Mutating a minibinder against mycothiol acetyltransferase

Our target is mycothiol acetyltransferase from Actinomycetes, possibly just one domain of it: MRAGIVVESSPVLDLGEVTALYRAVGWTAYADDVATLEAALAGSSRVVAARRDGRLVGLARVISDGATICYLQDVLVHPDAQRAGVGRALVLSALEPYAAVRQKVLLTDDEPGQRAFYESLGYRETRDHDAGSLRAFVRFDS

Our starting design is a minibinder of 72 residues: DKDVVAFIERKGGTVIITVGAIDREFSLSNPEDREVFEELVEDAREIAEKYGLTVDVDYENKTITLSPRDLR

Folding the sequences together gives this model.
Amino acid sequence: MRAGIVVESSPVLDLGEVTALYRAVGWTAYADDVATLEAALAGSSRVVAARRDGRLVGLARVISDGATICYLQDVLVHPDAQRAGVGRALVLSALEPYAAVRQKVLLTDDEPGQRAFYESLGYRETRDHDAGSLRAFVRFDS
Amino acid sequence: DKDVVAFIERKGGTVIITVGAIDREFSLSNPEDREVFEELVEDAREIAEKYGLTVDVDYENKTITLSPRDLR
């Protein structure tokens, strides 16, 4: 049997399968606002996708200047493919060209396992960095 | 095998395929891993012949590179 998972940079994605993935992970607002989702993917510096048996089971995207900061966004793994290492493979592929970029940033919700997952990839919560001297500020405009 | 991963990178007409595994080493001394890698190499050679591409196979790094001919 060939590789069980294929992770591809610059994937050719059907919008139907992308919206289905966003809906399956519970990100329904994005799935229902297709124009915004298309714009987000097109505006990303890098998009990677994971497939199993030809089916889209994961996606990750990066926003970066290629030099100083790399923001990891929308790491999605279909519920049927969780615990098969797809998330880690997606992040490794998404970040591969940015190894020399020093500042790596993401935002994630407080779901079980998210902390351990990103810590296993070398991330730290800002409160744990440099004796808690780092602060993050966010604003969400409705 | 489910834990075998093919990483495909596309750069300027060149396709780079690196083969690995999740949570273990992908090793060509393992007969099952070698069979998967050799099948991917065979597929790459068929594609390269069809589209007039050059194939480079790096067994040490488990990487297959398909590139356009005459890259000047």

The binder's first strand pairs with the target strand running from Ile5 to Ser9. Beside it, the target's N-terminal loop, Met1 to Gly4, meets the binder's helix, and a binder loop rests on the target's helical surface at Ala84 and Gly85.

All the structures are computed, and every effect comes from comparing predicted interfaces, with nothing measured. Each variant is built on the best design so far, which we call the reference, and mutations are always in the binder.

We begin with valine 5 to histidine and arginine 10 to tyrosine. Val5 lies against the target's Ile5, and Arg10 forms a salt bridge with its Glu8. Predicted binding is far worse than that of the reference. The model cannot place this variant with confidence. Losing a hydrophobic contact and a charge pair could both matter, but we cannot separate them.

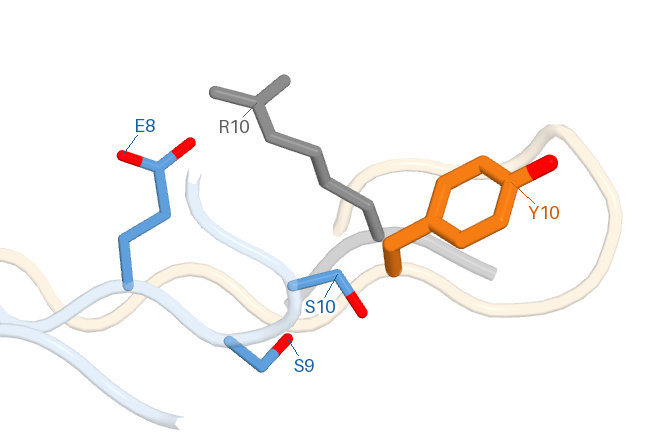
Arginine 10 to tyrosine, overlaid on the reference pose near Glu8, Ser9 and Ser10, with the old side chain gray, the new one orange and target residues blue. These views use one predicted model apiece and draw its polar contacts as dashes; the text counts only contacts that most of the models share.

Next come alanine 6 to leucine, glutamate 9 to aspartate and leucine 40 to asparagine. Ala6 makes backbone hydrogen bonds with the target's Ile5 and Val7. Glu9 hydrogen-bonds to its Ser9 and forms a salt bridge with its Arg46, close to the like charge of its Glu96. Leu40 only grazes the target's Arg2. The combination is predicted to enhance affinity, and it becomes the reference.

Leu6 keeps the strand pairing and adds packing on the target's Met1, Ala3 and Val6, while Asp9 has the same partners as before. Asn40 rests on the target's Met1 and Arg2 and hydrogen-bonds to the Arg2 backbone. Elsewhere, the binder's Asp1 gains a salt bridge with Arg2, its Glu39 packs on that arginine, and its Val5 reaches the target's Val7. A firmer hold on the N-terminal loop is the likely benefit, though no single mutation can claim it.

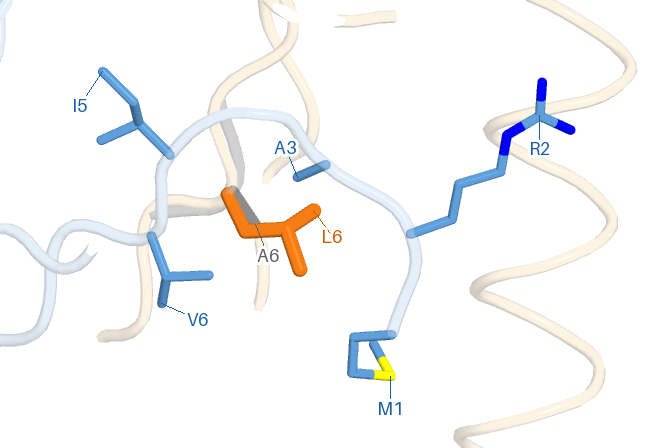
Alanine 6 to leucine, beside the target's Met1, Arg2, Ala3, Ile5 and Val6.

Now take leucine 6 to arginine, aspartate 9 to glutamine and isoleucine 22 to lysine. Leu6 covers the target's Met1, Ala3 and Val6, Asp9 pairs with its Arg46, and Ile22 sits on its Ala84 and Gly85. In the model, this behaves as a severely compromised binder. No reliable pose emerges, perhaps because charges land on nonpolar surfaces just as a salt bridge disappears.

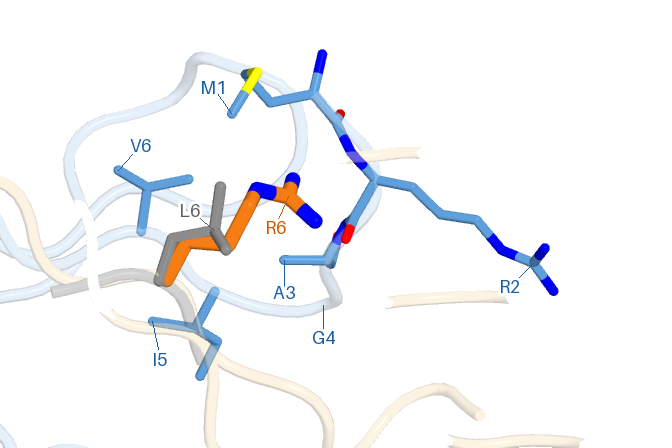
Leucine 6 to arginine, overlaid on the reference pose along the target's Met1 through Val6.

Consider aspartate 1 to tyrosine. Asp1 packs and forms a salt bridge with the target's Arg2, and its backbone bonds to the target's Gly4. The predicted interface is about as stable as before, so the reference stays. Tyr1 keeps the backbone bond and lies against Arg2 and Ala3, while the binder's Asp43 picks up a salt bridge with Arg2. Those contacts may make up for the lost charge.

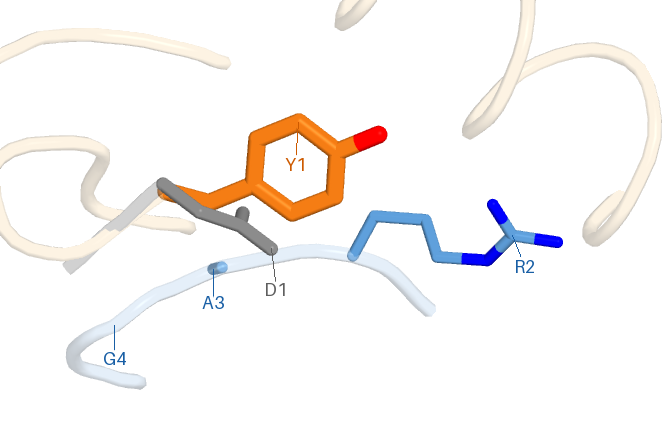
Aspartate 1 to tyrosine, next to the target's Arg2, Ala3 and Gly4.

Another variant combines arginine 10 to tryptophan, isoleucine 22 to glutamate and glutamate 35 to histidine. Arg10 pairs with the target's Glu8, Ile22 covers its Ala84 and Gly85, and Glu35 hardly reaches its Arg2. Binding is expected to be much worse than that of the reference. With no dependable pose, we can only suspect the missing salt bridge, the new charge on a nonpolar patch, or both.

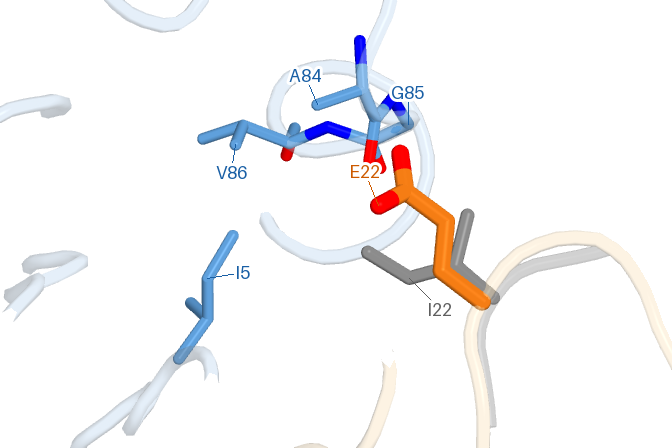
Isoleucine 22 to glutamate, overlaid on the reference pose by the target's Ile5, Ala84, Gly85 and Val86.

We turn to phenylalanine 7 to methionine with valine 36 to alanine. Phe7 spans the target's Val7, Ala89 and Ser93, and Val36 leans on its Arg2. The prediction marks this pair as affinity-reducing. Met7 touches the target's Leu92 and Ser93, and Ala36 makes no lasting contact. The binder's Asp23 gains a backbone bond to the target's Gly85, and its Asp43 trades a bond to Met1 for a salt bridge with Arg2, but Asp1 loses its salt bridge and Val5 its contact with Val7. Thinner packing at either mutated site could explain the decline.

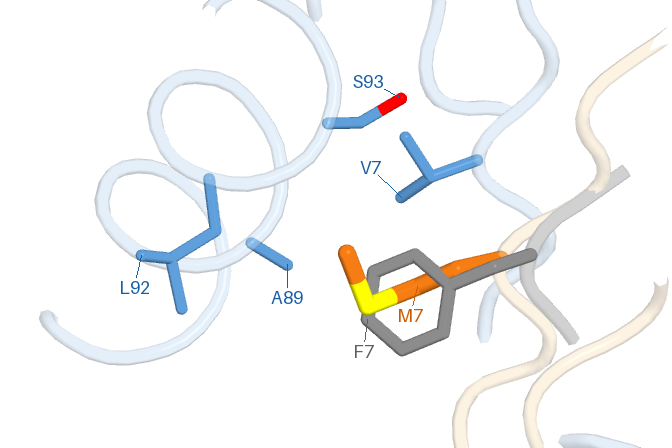
Phenylalanine 7 to methionine, among the target's Val7, Ala89, Leu92 and Ser93.

Then we have aspartate 9 to threonine and isoleucine 22 to asparagine. Asp9 engages the target's Ser9 and Arg46, and Ile22 its Ala84 and Gly85. The modelled variant acts as a far poorer binder. Thr9 merely brushes its partners, and the binder's Asp1 loses its salt bridge. Asn22 touches Gly85 and hydrogen-bonds to the backbone of Ala84, which apparently cannot offset the loss of charge pairing and hydrophobic surface.

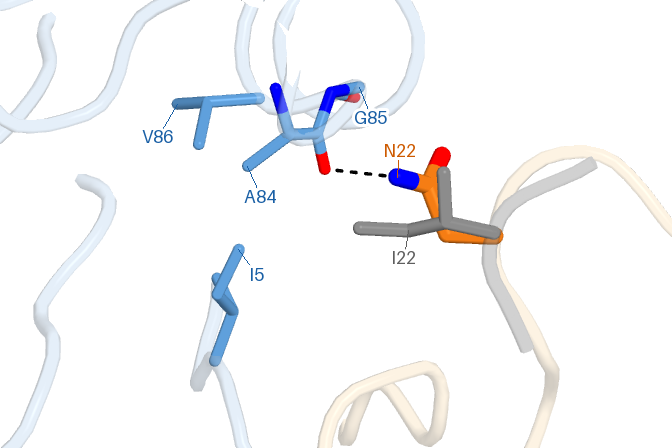
Isoleucine 22 to asparagine, near the target's Ile5, Ala84, Gly85 and Val86.

Now we try phenylalanine 7 to leucine, aspartate 9 to serine and valine 36 to phenylalanine. The original residues contact, respectively, the target's Val7, Ala89 and Ser93, its Ser9 and Arg46, and its Arg2. The computed interface is much less stable, and the pose is uncertain. Every variant that neutralizes position 9 has fared badly, which suggests the acid matters, although each carries other mutations.

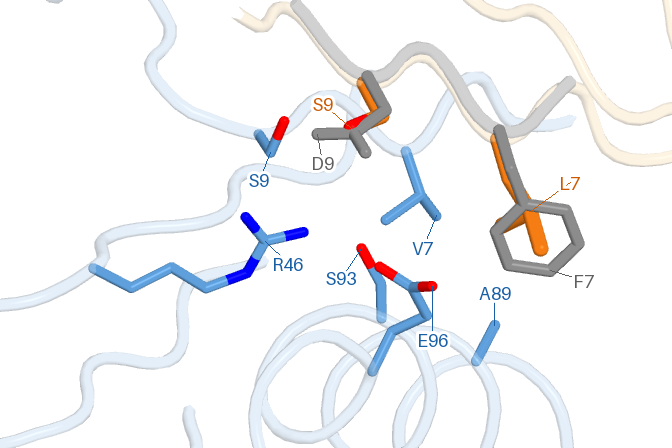
Phenylalanine 7 to leucine and aspartate 9 to serine, with the target's Val7, Ser9, Arg46, Ala89, Ser93 and Glu96.

Here is isoleucine 22 to phenylalanine, changing only the residue over the target's Ala84 and Gly85. Predicted binding falls below that of the reference. The ring reaches the target's Ile5, Gly85, Val86 and Ala89, but the binder's Val5 loses touch with the target's Val7. A wider footprint need not fit better, and this ring may be bulky enough to disturb the neighboring strand.

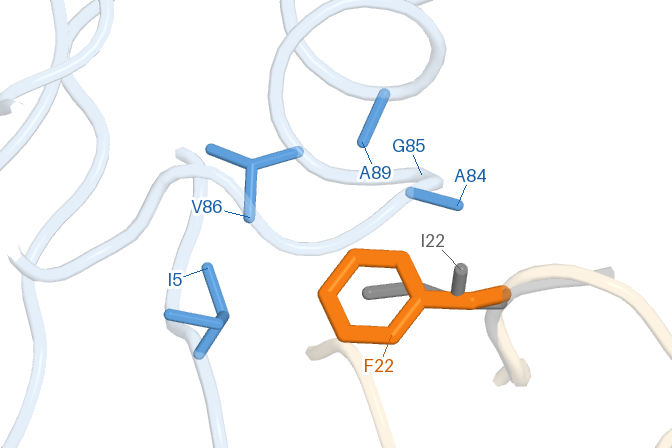
Isoleucine 22 to phenylalanine, with the target's Ile5, Ala84, Gly85, Val86 and Ala89.

Next we pair phenylalanine 7 to methionine with isoleucine 8 to valine. Phe7 rests on the target's Val7, Ala89 and Ser93, while Ile8 packs on its Val6 and Glu8 and makes backbone bonds with its Val7 and Ser9. These mutations are computed to reduce affinity. Met7 keeps the ring's partners this time, and Val8 keeps the backbone bonds but no longer reaches Val6. The binder's Val5 again lets go of Val7. Both smaller side chains may leave the paired strands less tightly packed.

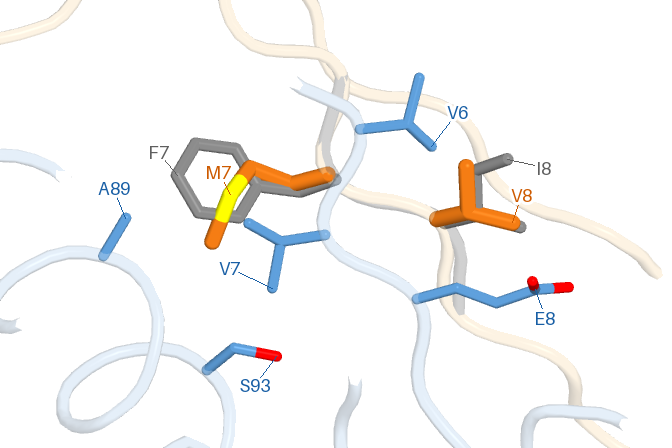
Isoleucine 8 to valine and phenylalanine 7 to methionine, against the target's Val6, Val7, Glu8, Ala89 and Ser93.

Take isoleucine 22 to threonine, again over the target's Ala84 and Gly85. The model treats it as a compromised binder. Thr22 touches the same residues, and the salt bridge to the target's Arg2 passes from the binder's Asp1 to its Asp43. The contacts alone explain little, but a smaller, more polar side chain probably buries this patch less well.

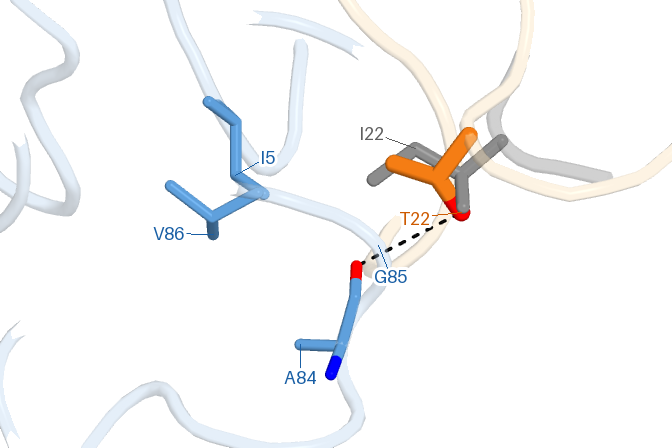
Isoleucine 22 to threonine, beside the target's Ile5, Ala84, Gly85 and Val86.

We move to aspartate 1 to histidine and leucine 6 to arginine. Asp1 holds the target's Arg2 and Gly4, and Leu6 covers its Met1, Ala3 and Val6. The interface is predicted to be far less stable, with no trustworthy pose. Both variants containing Arg6 end this way, so a charge on that hydrophobic patch is a reasonable suspect, though it is never tested alone.

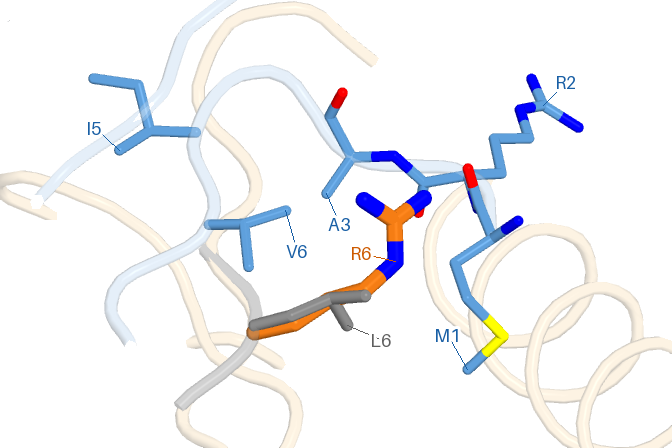
Leucine 6 to arginine, superimposed on the reference pose with the target's Met1, Arg2, Ala3, Ile5 and Val6.

Now come isoleucine 8 to serine and asparagine 40 to valine. Ile8 lies on the target's Val6 and Glu8, and Asn40 rests on its Met1 and Arg2, bonding to the Arg2 backbone. Expected binding is far below that of the reference, and the model settles on no convincing arrangement. Serine offers little packing and valine has no side-chain group for hydrogen bonding, so either could be responsible.

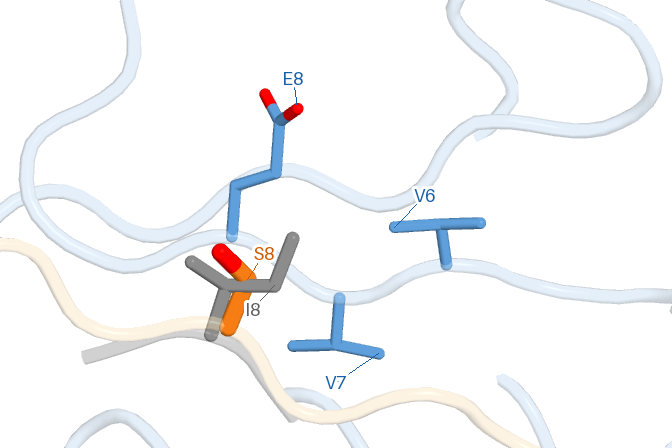
Isoleucine 8 to serine, facing the target's Val6, Val7 and Glu8.

Consider isoleucine 22 to leucine, at that same contact with the target's Ala84 and Gly85. This mutation is predicted to enhance affinity, and we carry it forward. Leu22 settles on Gly85 and Val86, and the binder's neighboring Asp23 hydrogen-bonds to the Gly85 backbone. Leucine matches isoleucine in size but branches farther from the backbone, which may let the loop sit more snugly without phenylalanine's bulk or threonine's polarity.

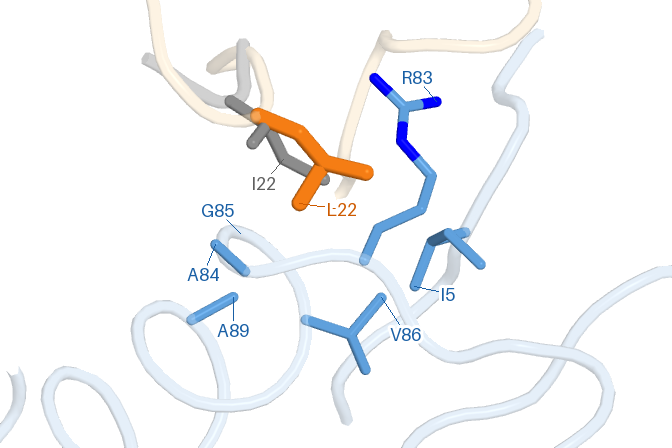
Isoleucine 22 to leucine, with the target's Ile5, Arg83, Ala84, Gly85, Val86 and Ala89.

Our next variant has valine 4 to isoleucine and tyrosine 51 to arginine. Val4 touches the target's Ala3 and makes backbone bonds with its Gly4 and Ile5, whereas Tyr51 has no persistent target contact. It behaves in the model as an improved binder and becomes the reference. Ile4 keeps the same partners and Arg51 also stays clear of the target, so the contacts do not explain the gain or tell us which mutation brings it.

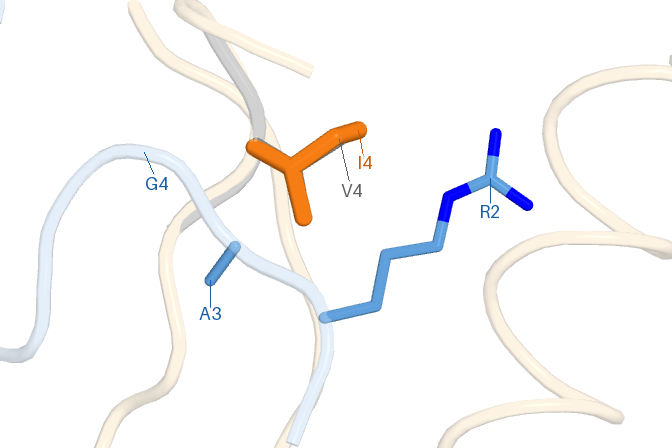
Valine 4 to isoleucine, alongside the target's Arg2, Ala3 and Gly4.

We then try aspartate 1 to serine with threonine 54 to valine. Asp1 engages the target's Arg2 and Gly4, while Thr54 has no stable contact. The modelled interface is less stable than before. Neither new residue holds on to the target, and the pose shifts, taking the binder's Leu22 off Gly85 and Val86 and its Asp9 away from Glu96. The binder may have lost an anchor at the end of its strand.

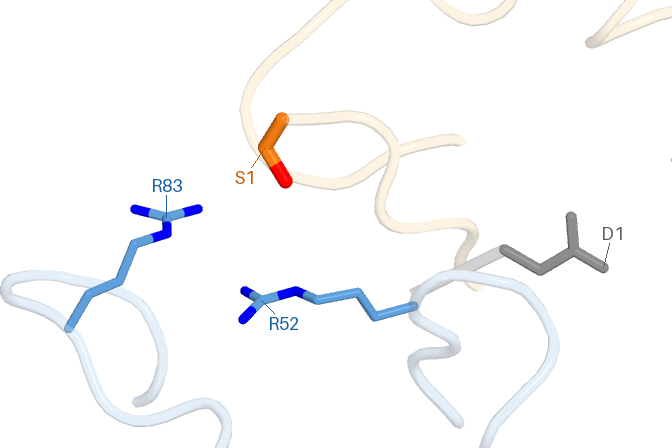
Aspartate 1 to serine, with the earlier binder overlaid on the new pose and the target's Arg52 and Arg83 drawn.

Now take aspartate 1 to serine alone, replacing that same partner of the target's Arg2 and Gly4. Predicted binding is worse than that of the reference. Ser1 loses contact and the pose again shifts, separating the binder's Leu22 from the target's Val86 and its Val36 from Arg2. Serine is therefore enough to cause a decline. Since tyrosine was tolerated in an earlier reference, packing on Arg2 and keeping the Gly4 bond probably matter more than charge.

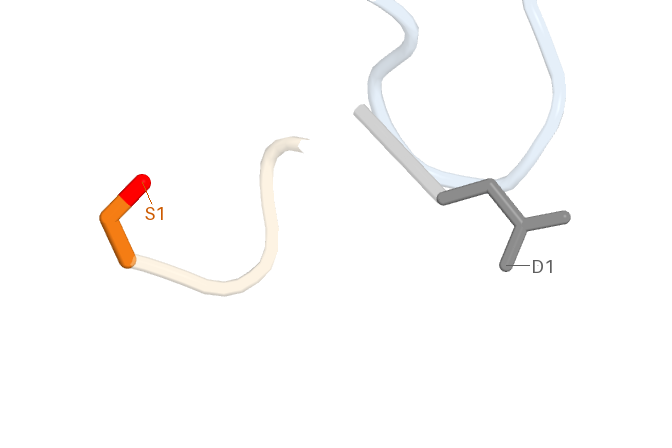
Aspartate 1 to serine, with the earlier binder overlaid on the new pose and no target residue near enough to draw.

The best design overall carries Ile4, Leu6, Asp9, Leu22, Asn40 and Arg51. It is predicted to bind far better than the starting design, with a confidently modelled interface.

Here is its sequence: DKDIVLFIDRKGGTVIITVGALDREFSLSNPEDREVFEENVEDAREIAEKRGLTVDVDYENKTITLSPRDLR

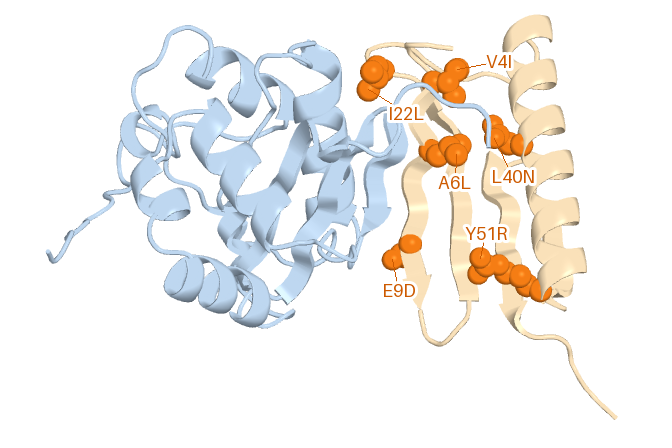
The final complex, with the target pale blue, the binder pale orange and side chains that differ from the start as orange spheres.

So what does this target want? The predictions favor a binder strand paired with its Gly4 to Ser9 and lined with hydrophobic side chains: isoleucine at 4, valine at 5, leucine at 6, phenylalanine at 7 and isoleucine at 8. They favor an acid at 9 for the target's Arg46 and arginine at 10 for its Glu8. Around the target's Met1 and Arg2, they favor asparagine at 40 for a backbone bond, supported by the binder's Val36, Glu39 and Asp43. Most of these preferences come from combined mutations and remain tentative.

The clearest predictions concern binder positions 22 and 1. Position 22 favors leucine against the target's Gly85 and Val86, and position 1 a side chain that packs on Arg2, such as aspartate or tyrosine. They argue against phenylalanine or threonine at 22 and serine at 1 and, less certainly, against charges at 6 or 22, smaller side chains at 7 or 8, and giving up the salt bridges at 9 and 10.